DUF2283 domain-containing protein (Chloroflexota): minibinder design notes

The target is a DUF2283 domain-containing protein from Chloroflexota, and the binder is a two-helix minibinder.

Target sequence: MRITIQRDAEHDIVYIAFSARALKRGSVKKTVRAGEDVSLDFDGRGTLLGLEVMNASKVLGARAGEITLDMMVGVREAAALAGVRPSNFVRDYADRSDFPRPVVELASGRIWARAEIEGYLRSRKRRLKAS

Starting binder, the first parent: DKEELLSLLFMISKIAGDAFKKVFKRYAKNGESEEDKEERKQLEKSYEEFKKTIDELFEELEQ

Modelled complex:
């Protein structure tokens, strides 16, 4: 399973998708409110597709943001680790079949574990020196 | 690092679990129609399925 996190900062909403189907129009058939801040989204068979989190900054807190920022990197930070521009990073790194898979896919882009990116870059650097 | 990814997964699991508990609490407080009973049973199945999926993710991350 792959978890996708989408942030709407303007409305302080986060959507946590447990299935790519959650992002496709018409897949959500039932939404159940669980108080003021969280709704549960289901398909027609009762499978949980995702969570809608209102007041996300309150519910998630600063700790969640710190952990995510410290542990996970998007395209811009991953490109900085590789020493290249973000556009070149996508072409030359992220789209390669041997590149680490994302931990989370947000609507704004792919997110990786920082440690996996760093490991890949060390390994690739050794291969280039050897050739 | 792995511990930070586990902490994020734990937080997501807690948010989902608390949400399910709030919904189950509503059913527990009221007399249930036949439609409410069926809805509650379906939600219980959905919650068990979710917990199993989350447990598999925790195991995968812990190796």

Every structure and every outcome below is computed, with the binding calls resting on interface scores taken from predicted structures, and nothing here has been measured.

The first step makes two swaps in the binder's helix 1: Glu4 to Tyr and Ile12 to Gln. Glu4 has no steady contact with the target in the parent, while Ile12 lies against the target's Ile16 and Phe18. The pair ranks worse in the predictions, so the parent stays as it is. Tyr4 only grazes the target's Leu69. Gln12 still reaches Ile16 and Phe18 and adds Ile3, so contact is not what is missing. A likely reason is polarity: Gln brings a polar group to a greasy patch that Ile suits better. With two swaps made together, the blame can't be assigned.

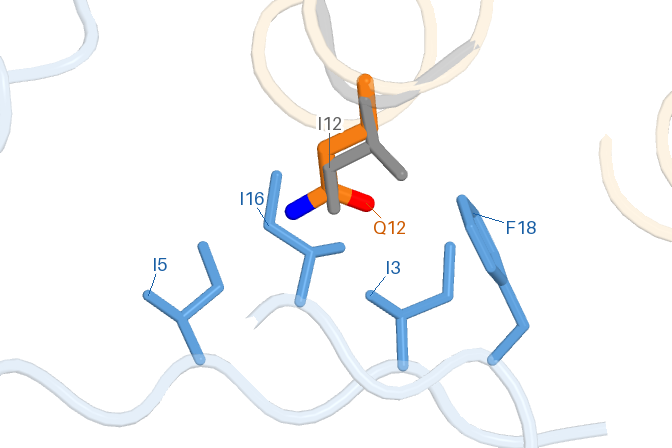
Ile12 to Gln, with the old binder laid onto the new pose: old side chain gray, new one orange, and the target's Ile3, Ile5, Ile16 and Phe18 blue. In every panel, a dashed line is a polar contact in that particular model; the text counts only contacts that most of the models share.

The next step combines Ala16 to Val and Lys22 to Glu in helix 1 with Phe50 to Trp in helix 2. In the parent, Ala16 sits on the target's Leu51, Lys22 lies along Ala34, and Phe50 covers Phe18 and Leu48. The modelled interaction gets stronger, and all three swaps carry into the new parent. Val16 keeps Leu51 and adds Phe18, while Glu22 and Trp50 hold the same neighbors as the residues they replace. The larger nonpolar side chains at 16 and 50 probably cover more of the target's greasy surface, but no single swap can be given the credit.

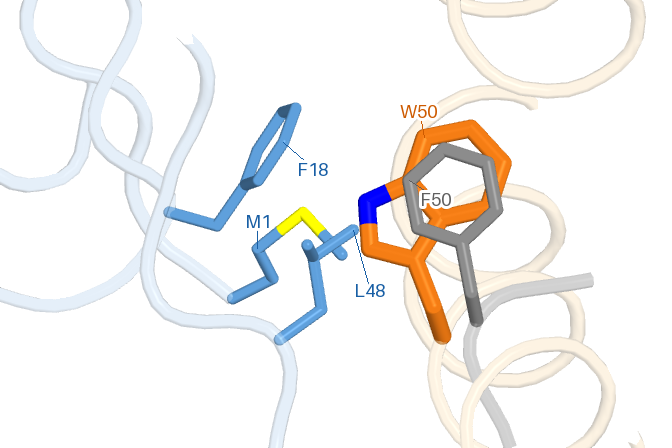
Phe50 to Trp, shown with the target's Met1, Phe18 and Leu48.

Now Asp1, in the loop before helix 1, becomes Ser, and Ile54 in helix 2 becomes Phe. Asp1 just brushes the target's Val103, and Ile54 rests on Met1. This version is predicted to bind more tightly than the parent and replaces it. Ser1 makes no steady contact, whereas Phe54 touches Ile3 as well as Met1. The bigger aromatic side chain plausibly explains the gain, though the change at position 1 came with it.

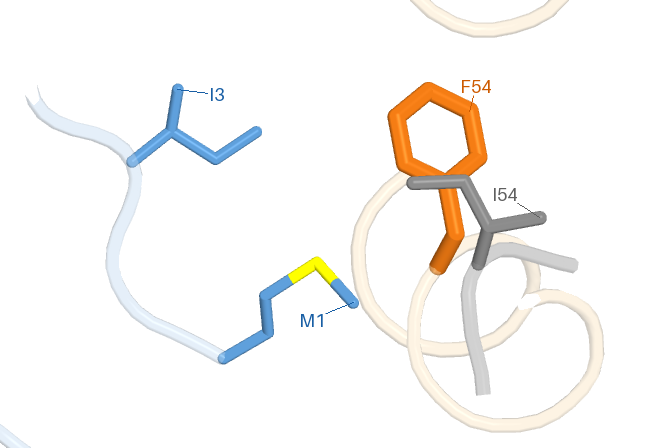
Ile54 to Phe, shown with the target's Met1 and Ile3.

Three helix 1 swaps follow: Leu5 to Thr, Val16 to Trp and Arg26 to Glu. Leu5 lies against the target's Met72, Val16 against Phe18 and Leu51, and the Arg26 side chain hydrogen-bonds to the backbone of Arg33. The calculation strongly disfavors the trio, ranking it far below the parent, which is kept. The model finds no pose it can trust, so there are no new contacts to read. Trp may simply be too bulky for the place Val16 fills, but Thr5 and Glu26 could share the blame.

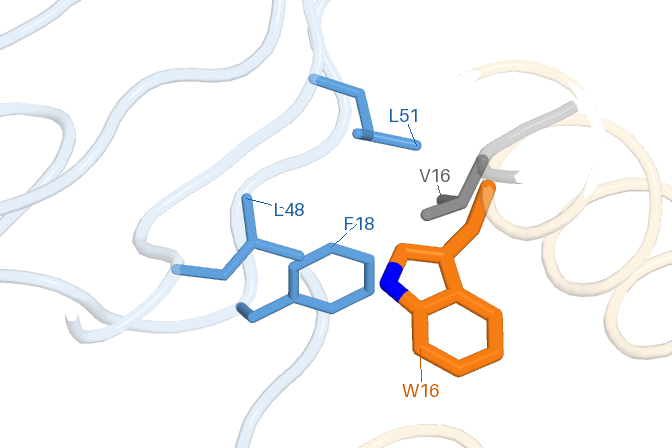
Val16 to Trp, shown with the target's Phe18, Leu48 and Leu51.

Leu5 changes again, this time to Glu, alongside Ile12 to Ala in the same helix and Leu43 to Phe in helix 2. Leu5 still sits on Met72. Ile12 now covers the target's Ile3, Ile16 and Phe18, and Leu43 rests on Phe42. By the model, this variant is less likely to bind than the parent, and it is dropped. Glu5 loses its steady contact, Ala12 loses Ile3, and Phe43 keeps Phe42 while gaining Val32. The binder also shifts on the target, trading several contacts elsewhere. A charged residue at 5 and a small one at 12 probably cover less nonpolar surface, and the extra reach of Phe43 does not make up for it.

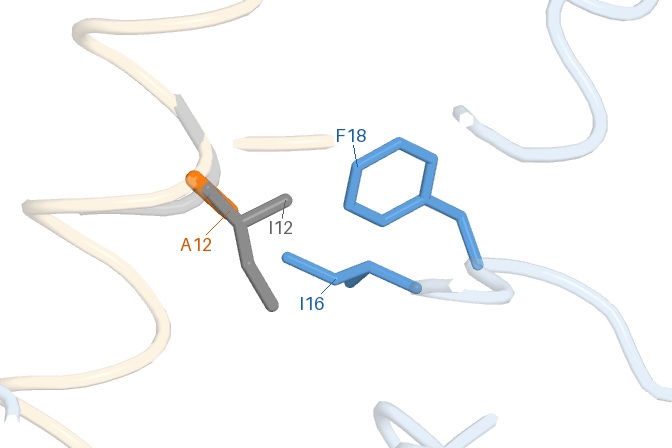
Ile12 to Ala, with the old binder laid onto the new pose, beside the target's Ile16 and Phe18.

The swaps here are Glu4 to Lys in helix 1 and Gln42 to Tyr in helix 2. Glu4 lies against the target's Met71, and Gln42 makes only slight contact with Arg45 and Gly46. The result is about level with the parent, which is retained. Lys4 lets go of Met71, while the Tyr42 side chain lies on Gly46 and hydrogen-bonds to its backbone. The new hydrogen bond may be offset by the contact lost at position 4, but the pair can't settle that.

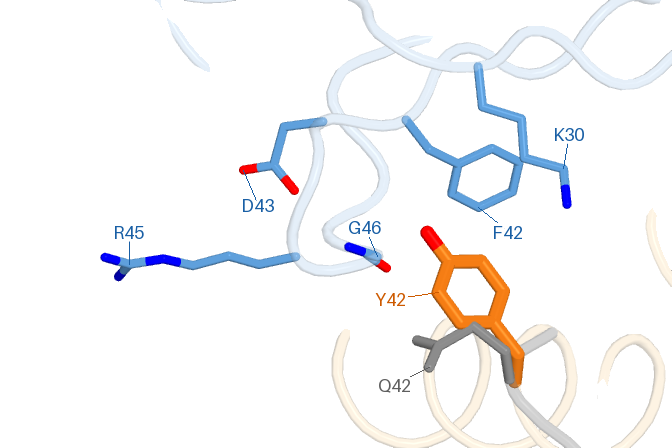
Gln42 to Tyr, shown with the target's Lys30, Phe42, Asp43, Arg45 and Gly46.

Val16 comes up once more, now swapped to Glu, together with Leu57 to Ile in helix 2. Val16 touches Phe18 and Leu51; Leu57 touches Ile3 and Leu106. The predicted ranking falls far below the parent's, and neither swap is kept. Again no reliable pose emerges. Putting a negative charge against Phe18 and Leu51 is the likelier problem, since Ile is nearly the same size and character as Leu, though the two swaps were not separated.

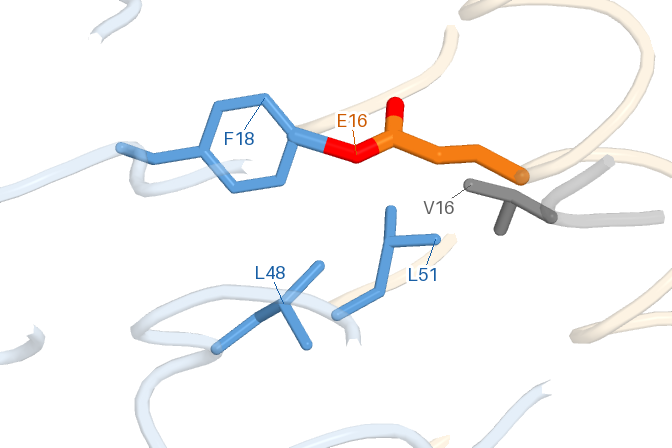
Val16 to Glu, shown with the target's Phe18, Leu48 and Leu51.

Two aromatic residues of helix 2 are replaced in this step: Trp50 to Leu and Phe54 to Met. Trp50 spans the target's Met1, Phe18 and Leu48, and Phe54 lies on Met1 and Ile3. The modelled interaction gets much weaker, and the parent holds. Leu50 keeps Phe18 and Leu48, and Met54 keeps Ile3, but both lose Met1. The likely cause is the loss of the broad aromatic surfaces that covered Met1, with no way to say which of the two matters more.

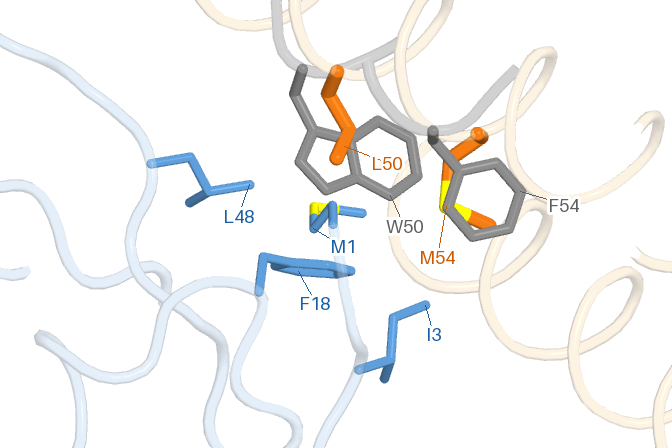
Trp50 to Leu and Phe54 to Met, shown with the target's Met1, Ile3, Phe18 and Leu48.

Next come Leu5 to Tyr in helix 1 and Glu60 to Asp near the end of helix 2. Leu5 rests on Met72, and Glu60 makes only a faint contact with Leu106. The calculation sees no real difference from the parent, which carries on unchanged. Tyr5 and Asp60 both end up without steady contacts. Losing the Met72 contact at position 5 therefore seems affordable, at least when the replacement is a large aromatic residue.

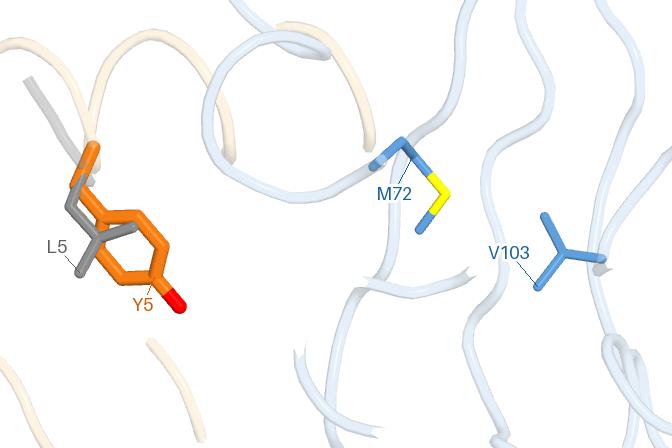
Leu5 to Tyr, shown with the target's Met72 and Val103.

This step puts three swaps into helix 1: Leu8 to His, Ile12 to Lys and Lys14 to Arg. Leu8 packs against the target's Ile5 and Ile67, Ile12 against Ile3, Ile16 and Phe18, and Lys14 touches nothing steadily. The variant ranks far worse than the parent and is set aside. The model can't place it with confidence. Polar His and charged Lys are poor matches for a row of Ile and Phe side chains, which is the probable reason; Lys14 to Arg keeps the charge and starts from a position without contacts.

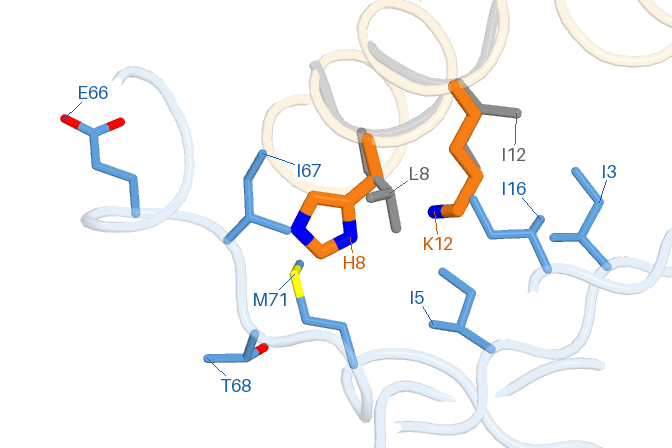
Leu8 to His and Ile12 to Lys, with the variant laid onto the earlier design's pose, near the target's Ile3, Ile5, Ile16, Glu66, Ile67, Thr68 and Met71.

Here the hydrogen-bonding side chains are swapped: Arg26 to Gln in helix 1 and Ser46 to Ala in helix 2. Arg26 bonds to the backbone of the target's Arg33. Ser46 bonds to the backbone of Gly46 and also rests on Phe42. The outcome is a tie in the predictions, so the parent remains. Gln26 still bonds to the Arg33 backbone, and Ala46 keeps Phe42 but gives up the hydrogen bond. Gln can evidently do Arg's job in the model without the positive charge, and the Ser46 bond appears to add little.

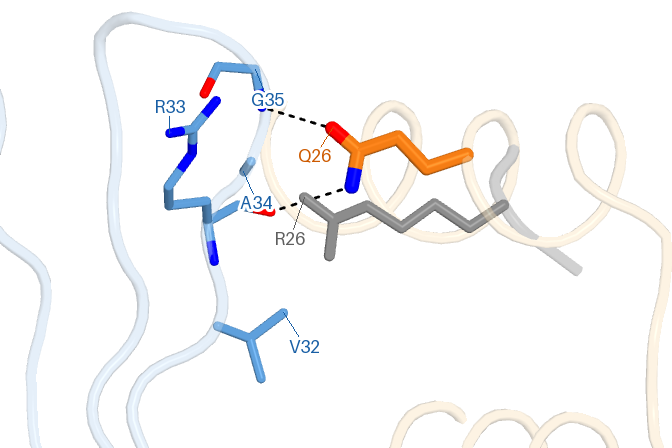
Arg26 to Gln, shown with the target's Val32, Arg33, Ala34 and Gly35.

Arg26 to Gln returns, now paired with Glu22 to Tyr, also in helix 1. Glu22 lies on the target's Ala34, and Arg26 holds the Arg33 backbone as before. The pair is predicted to bind about as well as the parent and does not replace it. Tyr22 extends from Ala34 to Gly35, but this time Gln26 makes no steady contact. The larger side chain at 22 may compensate for what is lost at 26.

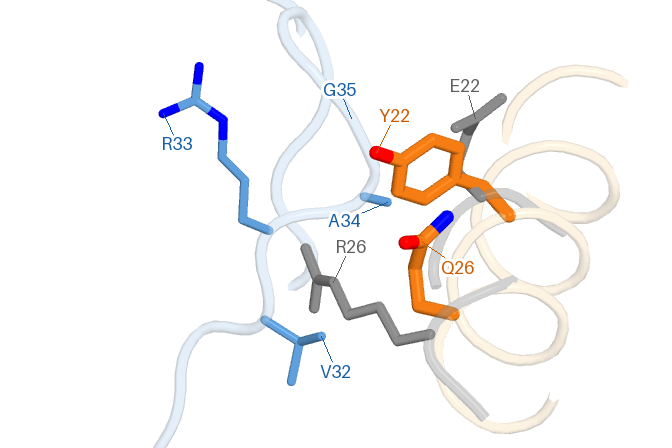
Glu22 to Tyr and Arg26 to Gln, shown with the target's Val32, Arg33, Ala34 and Gly35.

Three nonpolar residues become Glu in this step: Leu8 and Ala19 in helix 1, and Leu43 in helix 2. Leu8 sits on the target's Ile5 and Ile67, Ala19 on Leu40, and Leu43 on Phe42. The variant is far less likely to bind than the parent, by the model, and it goes no further. No dependable pose survives. Negative charges facing nonpolar side chains are the natural suspect, though the share due to each position is unknown.

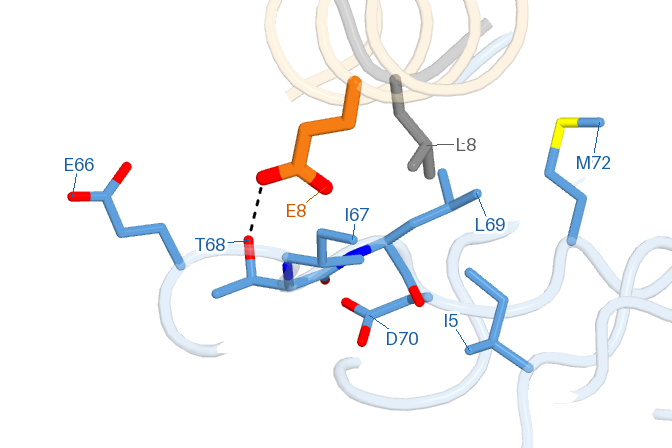
Leu8 to Glu, shown with the target's Ile5, Glu66, Ile67, Thr68, Leu69, Asp70 and Met72.

Four swaps now go in together: Ser7 to Ala, Ile15 to Leu and Arg26 to Gln in helix 1, and Thr53 to Glu in helix 2. Ser7 has no steady contact, Ile15 lies on the target's Leu60, Arg26 bonds to the Arg33 backbone, and Thr53 rests on Met1. The combination ranks better than the parent, and all four swaps are carried forward. Yet the contacts hardly explain it: Ala7 still touches nothing steadily, Leu15 keeps Leu60, Gln26 only skims Arg33 and Gly35, and Glu53 has a looser hold on Met1. The source of the gain stays open.

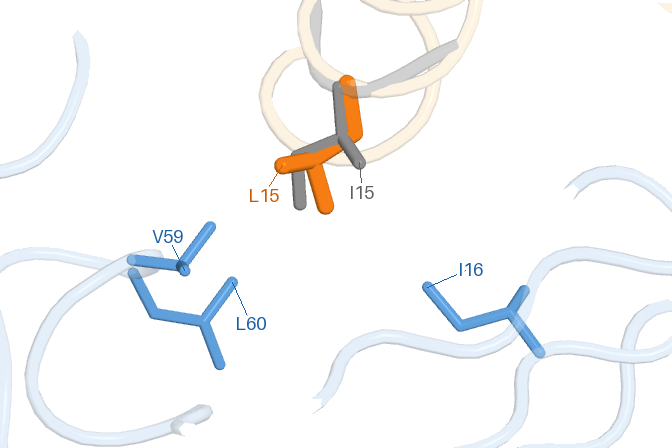
Ile15 to Leu, with the old binder laid onto the new pose, beside the target's Ile16, Val59 and Leu60.

Two more helix 1 residues change: Glu4 to Met and Tyr27 to Leu. Glu4 has slight contact with the target's Met71 and Met72, and Tyr27 has none that lasts. The calculation favors this version over the parent, and both swaps are kept. Met4 settles against Leu69, Leu27 stays clear of the target, and the Gln26 side chain now hydrogen-bonds to the backbones of Arg33 and Gly35. Nonpolar Met is a sensible partner for Leu69, but a part played by Leu27 can't be excluded.

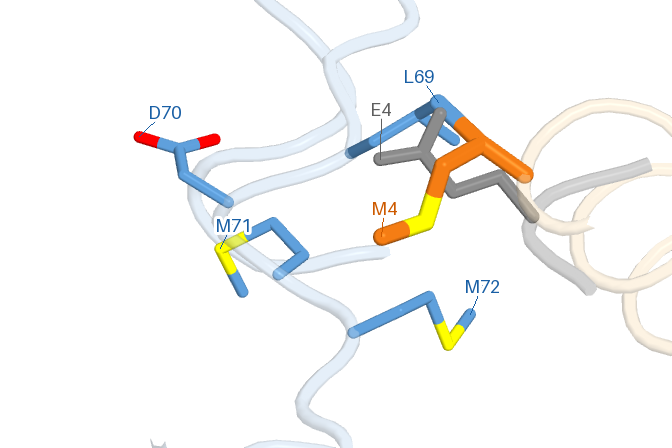
Glu4 to Met, shown with the target's Leu69, Asp70, Met71 and Met72.

The swaps in this step are Met11 to Arg in helix 1, with Leu43 to Val and Phe54 to Leu in helix 2. Met11 lies on the target's Met72, Leu43 on Phe42, and Phe54 on Met1 and Ile3. The trio is predicted to bind more weakly, leaving the parent in place. Arg11 finds a hydrogen bond to the backbone of Leu60, but Val43 loses its contact, Leu54 loses Ile3, and Gln26 loses its bond to Gly35. The smaller side chains at 43 and 54 probably leave nonpolar surface uncovered, which one new hydrogen bond doesn't repay.

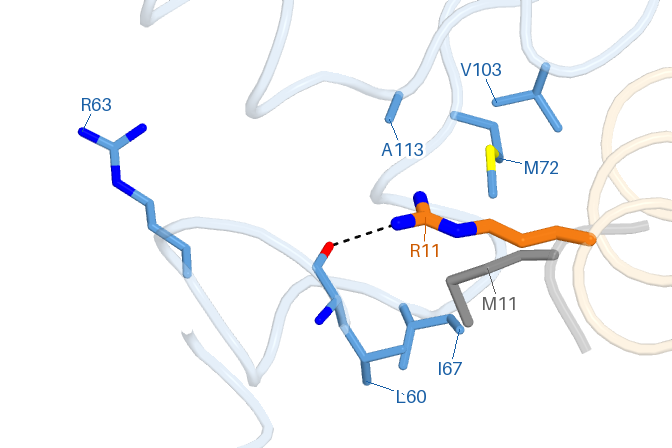
Met11 to Arg, shown with the target's Leu60, Arg63, Ile67, Met72, Val103 and Ala113.

Ala19 to Met and Glu22 to Lys, both in helix 1, make up this step. Ala19 rests on the target's Leu40, and Glu22 on Ala34 and Gly35. The modelled interaction is neither clearly stronger nor clearly weaker, so the parent is kept. Met19 moves to Ala34 and Val38, giving up Leu40; Lys22 keeps only Ala34; and Leu15 and Val16 both pick up Leu51. Contacts gained and lost seem to balance.

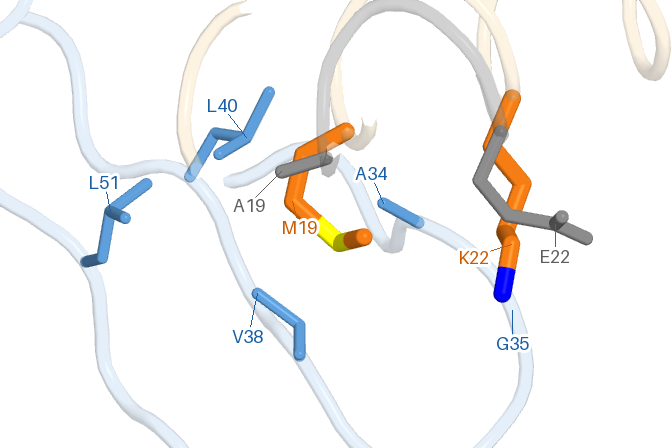
Ala19 to Met and Glu22 to Lys, shown with the target's Ala34, Gly35, Val38, Leu40 and Leu51.

The best design overall is therefore the parent that took in Glu4 to Met and Tyr27 to Leu. It ranks far better than the starting binder, and its interface is predicted with confidence.

Final binder sequence: SKEMLLALLFMISKLVGDAFKEVFKQLAKNGESEEDKEERKQLEKSYEEWKKEFDELFEELEQ

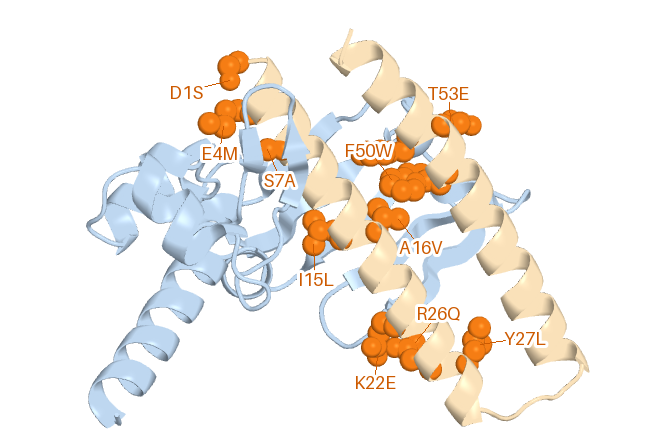
The whole final complex, with the target pale blue, the binder pale orange, and the side chains that differ from the start as orange spheres.

What the predictions favor for this target is a nonpolar face shared by both helices. In helix 1, Leu8, Ile12 and Val16 run along the target's Ile5, Ile16 and Phe18. Every polar, charged or shortened replacement tried at 8 or 12 came in a losing set, and at 16 both bulky Trp and charged Glu did too, so a mid-sized nonpolar side chain looks safest there. Position 19 accepts Ala or Met about equally, while Glu appeared only in a failure. In helix 2, broad aromatics suit 50 and 54, where Trp and Phe cover Met1 together with Phe18, Leu48 and Ile3; trimming them went with weaker predictions. Leu43 against Phe42 is best left alone, as Phe, Val and Glu all came in losing sets.

The edges are more forgiving. Position 4 seems to prefer nonpolar Met near Leu69, position 5 tolerates Tyr, and position 22 takes Glu, Tyr or Lys beside Ala34. At 26, Gln can replace Arg and still reach the backbone of Arg33. Glu39, which forms a salt bridge with the target's Lys30, and Phe20, which covers Leu40, Phe42 and Leu48, were never varied, so their worth is inferred from contacts alone. The main thing to avoid is charge facing the nonpolar strands. Because the swaps always came in groups, each of these lessons is a lean in the predictions, not a proven rule.